The target is a DUF4440 domain-containing protein from a Gammaproteobacteria bacterium.

Target sequence: MHRSLLITLLGLLLSSAAVADWKITKDKILQVMDASDAAALERDAAAISIYLSDRFERRIEFPHKGLMAKVRLKKMEYLQMIDAGWAGIDEYSYQRDNIEIHIMPDGITGRSHSTVTENITVDGIRMTSRFREYATYAMENGRAVITEVGGHTLLGDTTPQ

Starting minibinder: MPSREELLEEVKKLLKNNPFGSYQDAAFAAYVLEQIDETDDPEEIDVDDEVIQEAIDFLKENP

Computed backbone of the complex, before any changes:
């Protein structure tokens, strides 16, 4: 094997930034998280869509008379739901804190847990939601996307007003 | 069909008592709970895609 071929192969390996673009990192997750949060503050469902996998699911679980009702929304259903909900809000604020990020052993999927606080005014009624959100992320076509979002609800837990 | 005021009161209860998600999640849940009859299935209730679309349409019409 010629030395020029080894230099060419080393040059291809030194473009490891392109190979590293297939691995998920904490920084890539934070960038997606920050961008999707910015879109939420603008109540912009189309901007959110950019960061969602085509196989994205939103999981909603809520207690109902001692049972757990479970709903899974596909990407387009989720986008329609959030857009419709934001349209009715008069005043809106959104904050994320207590962020935990874990890269899975496969190096291409990740998970976050964070605390989200929303303050919402609708028809003069003020509401506050503070909840623990989880999200999953994957590398798809060389970029990080959100593949699932859900919340953790514990029976008997309350969010302070 | 719940009135807008009834829906908002249920959303307020859901967010206070069950902090499981966003305002949209609570608004969606409030509508769905009004449409679901009680079931004898003790573990979980799977919500049909038709009910999901009706909930979305309701939210669009009653912002």
């Amino acid at each position: 094997m010629h030395r020029s071929l080894l230099i060419t192969l080393l040059g291809l390996l030194l473009s490891s930034a392109a190979v590293a673009d297939w691995k998920i990192t904490k920084d890539k997750i934070l960038q997606v998280m920050d961008a999707s949060d910015a879109a939420a503050l603008e109540r912009d469902a189309a901007a959110i869509s950019i960061y969602l996998s085509d196989r994205f699911e939103r999981r909603i679980e809520f207690p109902h008379k001692g049972l757990m009702a479970k709903v899974r929304l596909k990407k387009m259903e989720y986008l329609q739901m959030i857009d419709a909900g934001w349209a009715g809000i008069d005043e809106y604020s959104y904050q994320r804190d207590n962020i935990e990020i874990h890269i899975m052993p496969d190096g291409i999927t990740g998970r976050s847990h964070s605390t989200v606080t929303e303050n919402i005014t609708v028809d003069g009624i003020r509401m506050t939601s503070r909840f623990r959100e989880y999200a999953t992320y994957a590398m798809e076509n060389g970029r990080a996307v959100i593949t699932e979002v859900g919340g953790h609800t514990l029976l008997g837990d309350t969010t302070p007003q | 069909m719940p009135s807008r005021e009834e829906l908002l009161e249920e959303v307020k209860k859901l967010l206070k008592n069950n902090p499981f998600g966003s305002y949209q999640d609570a608004a969606f849940a409030a509508y769905v709970l009004e449409q679901i009859d009680e079931t004898d299935d003790p573990e979980e209730i799977d919500v049909d895609d038709e009910v999901i679309q009706e909930a979305i349409d309701f939210l669009k019409e009653n912002p």

Every structure and binding outcome here is computed rather than measured.

## Design 1: I36K

Predicted engagement of the target by the I36K variant is essentially unchanged. Neither side chain at this helix 2 position holds a steady target contact, though binder E38 loses its salt bridge to target K65. The starting sequence remains the working design.

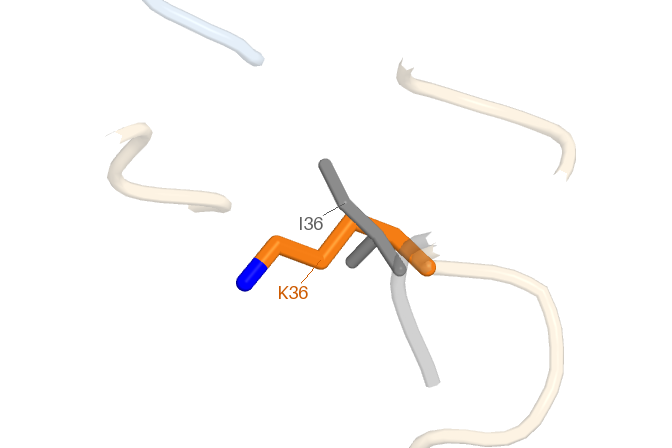
I36K, with the old side chain gray and the new one orange; target residues, blue in close-ups, are too distant to draw here. The close-ups each come from a single predicted structure, whose polar contacts are dashed; the discussion ignores those that don't recur across predictions.

## Design 2: F28R

With F28R, predicted binding comes out weaker than for the working design. F28, in helix 2, rests against the target's V71, L73 and M81, while the arginine variant has no reliable bound pose. This greasy patch probably resists burying a charge.

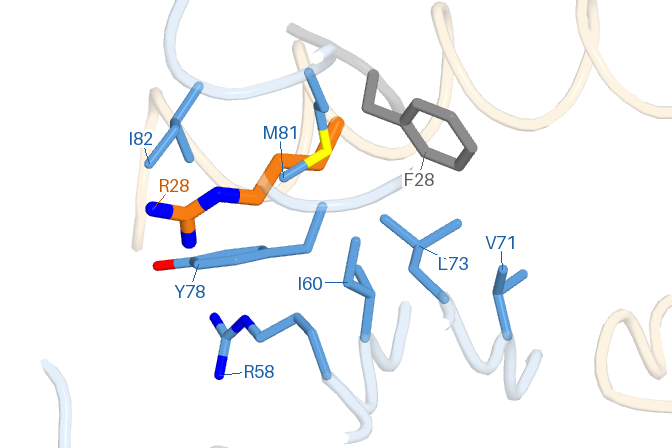
F28R among target residues including V71, L73 and M81.

## Design 3: L8N

The prediction for L8N is affinity-neutral. In helix 1, leucine packs against the target's V122 and I125, whereas asparagine only grazes V122 and D123, suggesting that this hydrophobic contact is dispensable.

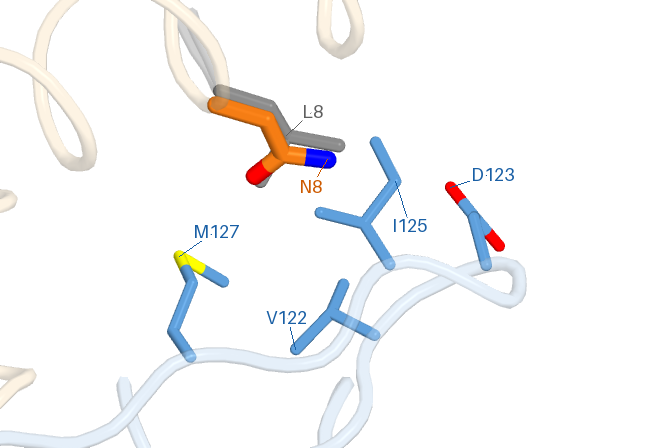
L8N beside target V122, D123, I125 and M127.

## Design 4: F20V

Judged against the working design, F20V makes little difference to predicted binding. This loop phenylalanine reaches the target's I60, F62 and T153. Valine keeps only T153, so the ring appears to offer little net benefit.

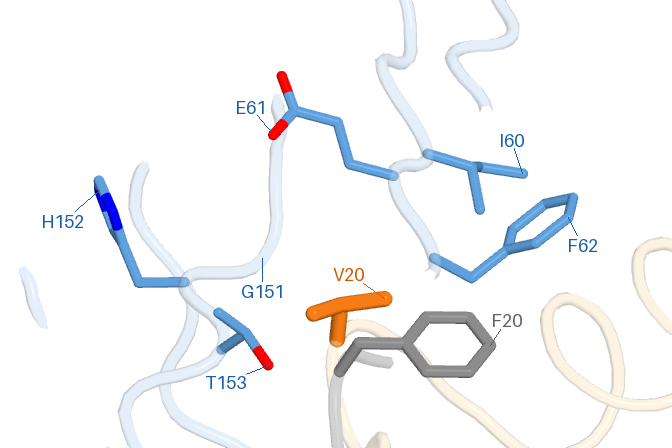
F20V near target I60, F62 and T153.

## Design 5: P19M+G21A+E38R+I56V

Modelled engagement wanes with P19M+G21A+E38R+I56V. Originally, loop residue P19 skims the target, G21 makes a backbone hydrogen bond to target S129, E38 pairs with target K65, and I56 in helix 3 meets target E77, Q80 and M81. The variant cannot be placed reliably. Arginine may repel K65, but no mutation is isolated.

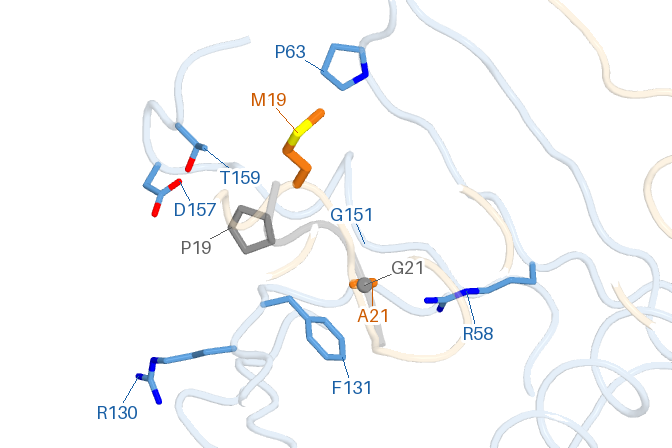
P19M+G21A with target residues including R130 and F131.

## Design 6: P19D+Y23T

With P19D+Y23T, computed binding comes out weaker, and the pose is uncertain. Y23 in helix 2 lies against the target's G85, I89, I120, V122 and M127. Threonine is probably too short to cover that surface, though the new loop aspartate could also contribute.

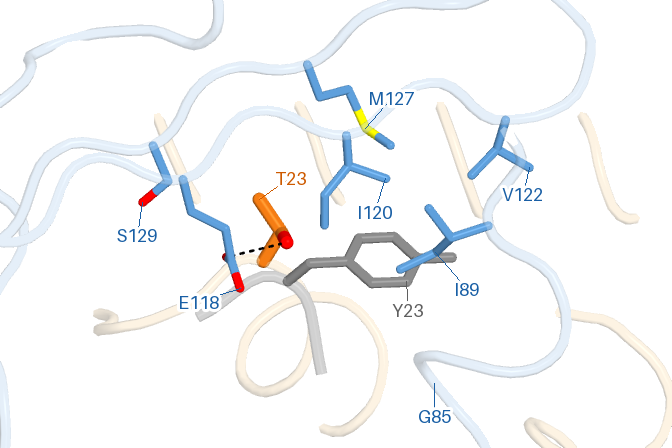
Y23T near target I89, I120, V122 and M127.

## Design 7: R4P+V11T+F28K+P63N

R4P+V11T+F28K+P63N is predicted to reduce affinity, and no dependable pose emerges. Lysine, like arginine before it, brings charge to a hydrophobic site. Proline also removes the helix 1 arginine that pairs with target D123, while binder V11 and P63 had only glancing contacts. Their separate effects are unknown.

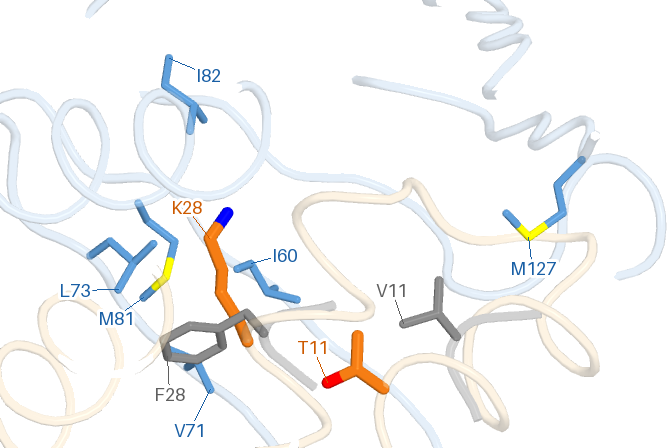
F28K+V11T with target V71, L73, M81 and M127.

## Design 8: E43Y

Against the working design, E43Y leaves expected binding about level. The loop glutamate only brushes the target's L67 and M68, while tyrosine settles onto L67. Salt bridges form elsewhere as some packing disappears, perhaps an even trade. The mutation is not kept.

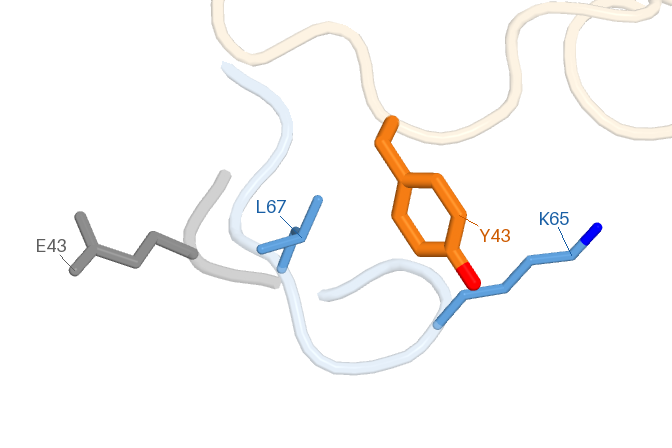
E43Y near target K65 and L67, with the old binder laid onto the new pose.

## Design 9: D25L+T39F

The D25L+T39F variant is predicted to engage the target less well, and its placement is unresolved. In helix 2, D25 forms a salt bridge with target R58 and leans on target I60, while T39 has no steady partner. Losing the charge pair is the likelier cause, though it is not tested alone.

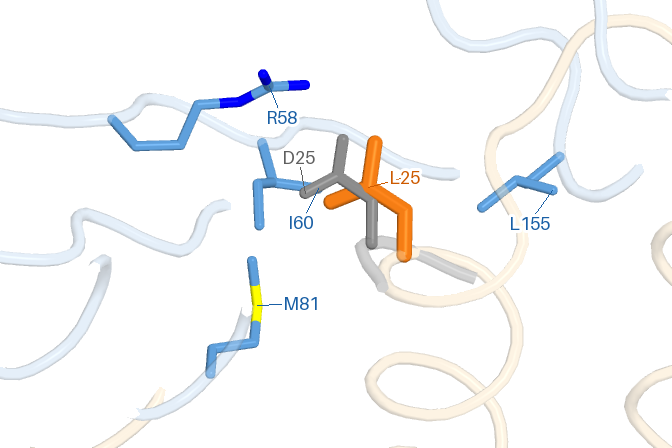
D25L beside target R58 and I60.

## Design 10: L8Y+F28Q

With L8Y+F28Q, predicted binding is weaker, with no convincing pose. Glutamine is uncharged but polar, and probably a poor match for the target's V71, L73 and M81. The bulkier tyrosine in helix 1 may add to the cost.

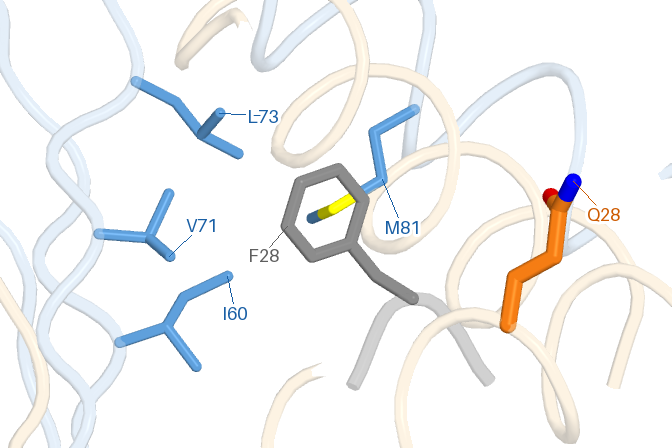
F28Q near target V71, L73 and M81, with the variant laid onto the earlier pose.

## Design 11: K16E+F20S

The prediction for K16E+F20S is affinity-enhancing, and it becomes the working design. S20 trades the ring's packing for a hydrogen bond to the target's E61 backbone and contact with H152. Position 16 in helix 1 loses a faint contact with target T158. A small polar residue may suit the loop, but either mutation could be responsible.

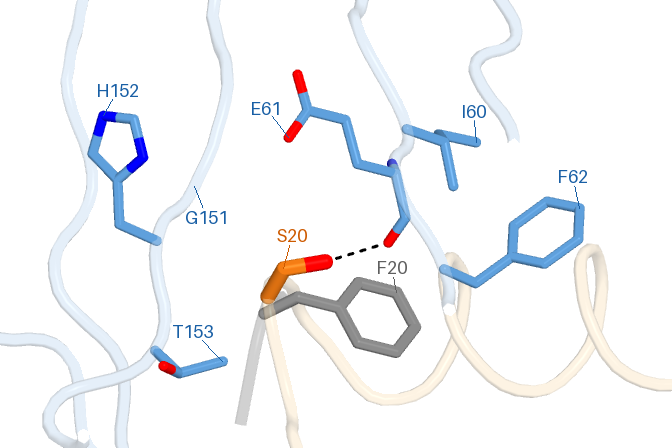
F20S with target E61, F62, H152 and T153.

## Design 12: V11M+Q53T

Judged against the new working design, V11M+Q53T diminishes predicted binding. V11 in helix 1 only just reaches target M127, as Q53 in helix 3 does target Q80. The variant lacks a trustworthy pose, and these slight contacts do not explain the loss.

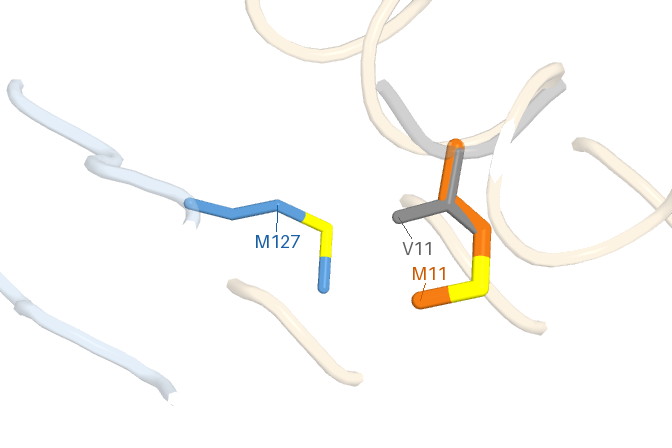
V11M beside target M127.

## Design 13: A27K

Predicted engagement intensifies greatly with A27K, which is carried forward. Neither alanine nor lysine at this helix 2 position touches the target steadily. The gain belongs to this single mutation, but the contacts do not account for it.

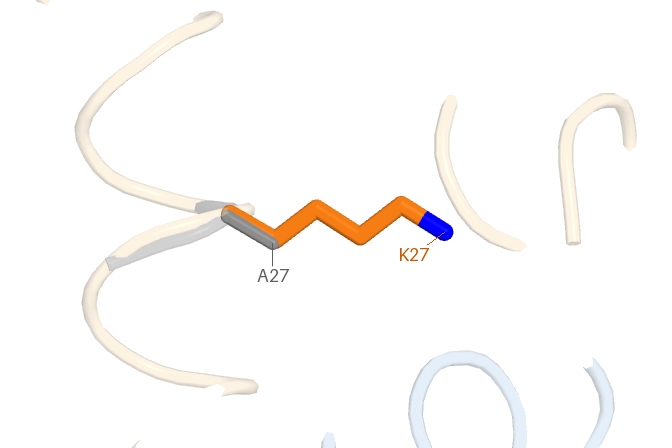
A27K, with no target residue close enough to draw.

## Design 14: L14F+Q24E+F28D+P42E

With L14F+Q24E+F28D+P42E, modelled binding comes out far weaker, and no pose is reliable. Beforehand, L14 touches target F62, Q24 hydrogen-bonds to the target's I82 backbone, F28 fills its hydrophobic patch, and P42 makes little contact. Burying acids at 24 and 28 is plausibly costly, although the four mutations cannot be separated.

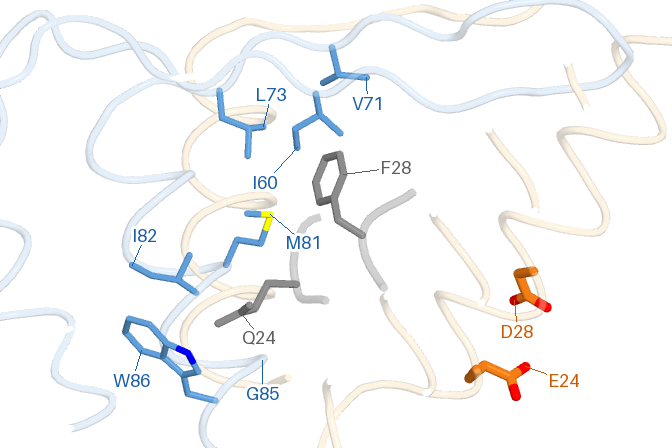
Q24E+F28D near target V71, M81 and I82, with the variant laid onto the earlier pose.

## Design 15: L33I

L33I is computed to be affinity-neutral and is not kept. This helix 2 side chain shifts from the target's H64 to F62, apparently exchanging one packing contact for a comparable one.

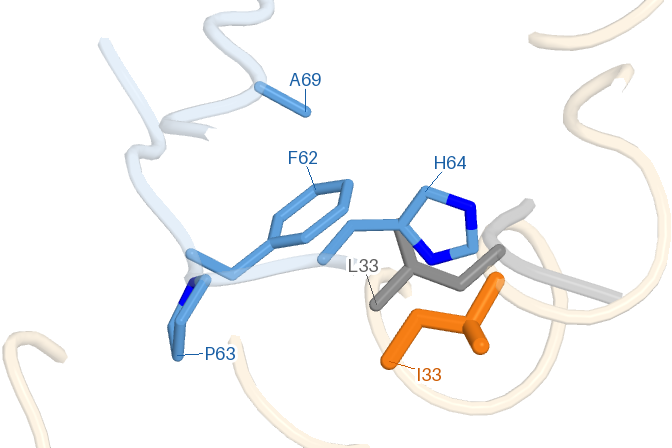
L33I near target F62 and H64.

## Design 16: Y23F+F58K

Compared with the working design, Y23F+F58K confers poorer predicted binding. F23 preserves tyrosine's packing and its backbone hydrogen bond to target E118, and position 58 has no steady target contact either way. Lysine might unsettle helix 3, where binder I52 loses contact with target E77, but the cause is unclear.

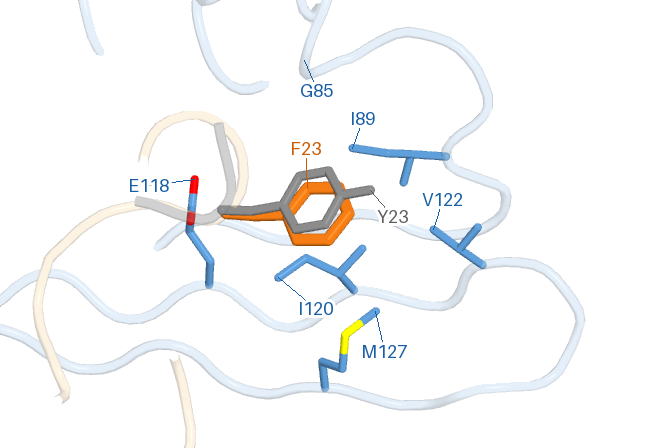
Y23F with target I89, E118, I120 and M127.

## Design 17: G21L+Y23F+P42E+I56L

Computed engagement strengthens with G21L+Y23F+P42E+I56L, and all four mutations are kept. L56 adds target M81 to its position's contacts, and binder V47 gains a backbone hydrogen bond with target K70. These may outweigh the loss of G21's bond to target S129 and S20's to target E61. F23 retains most of its packing, while L21 and E42 make little contact. No one mutation can take the credit.

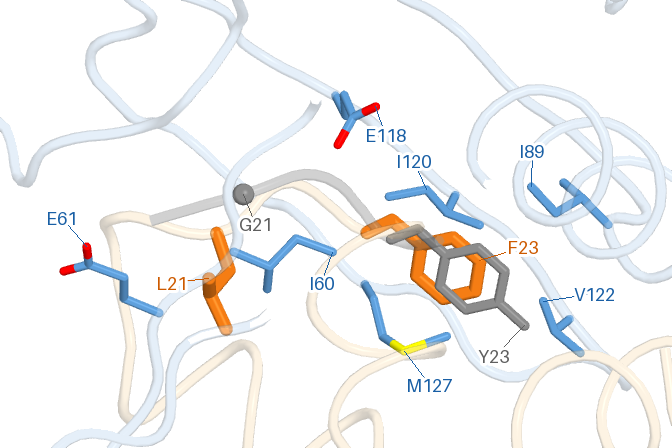
Y23F+G21L near target I60, E61, I89 and I120.

## Design 18: P19Y+S22F+F23W+K27Q

With P19Y+S22F+F23W+K27Q, predicted binding comes out far weaker. The aromatics actually add contacts: Y19 with target P63, F22 with target Y94 and V116, and W23 with target G85. However, S22's hydrogen bond to target R58 disappears, as does the beneficial K27. Those losses, or crowding, may outweigh the extra packing.

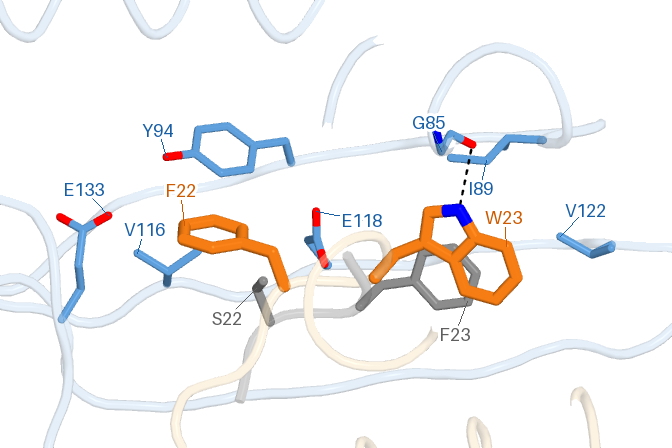
F23W+S22F among target G85, I89, Y94 and V116.

## The final design

Design 17 is the best overall, with far better predicted binding than the start. It carries K16E+F20S+G21L+Y23F+A27K+P42E+I56L.

Final sequence: MPSREELLEEVKKLLENNPSLSFQDAKFAAYVLEQIDETDDEEEIDVDDEVIQEALDFLKENP

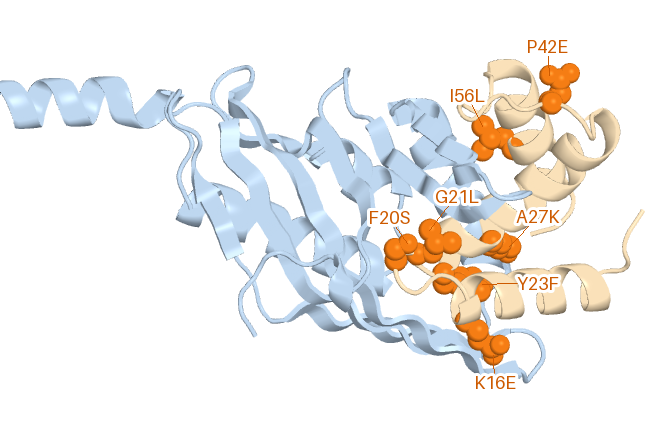
The final complex, with the target pale blue, the binder pale orange and side chains that differ from the start as orange spheres.

## What this target wants

The predictions favor an interface built around two aromatics in binder helix 2: F28 against the target's V71, L73 and M81, and phenylalanine or tyrosine at 23 against its I89, I120 and M127. Smaller hydrophobic residues extend the contact, with binder A29, V32 and L33 covering target F62, and L56 and L59 meeting target M81.

Polar contacts frame this core. Binder S22 and the acidic D25 engage target R58, Q24 bonds to the target's I82 backbone, and the backbones of I45 and V47 pair with target K70. Lysine at 27 gives the clearest predicted gain, for reasons the contacts leave open, while positions 8 and 20 tolerate polar side chains.

The predictions argue most consistently against polar or charged residues at 28. On evidence from combined mutations only, they also disfavor shrinking 23 to threonine, removing the acid at 25, and loading 19, 22 and 23 with larger aromatics while giving up K27.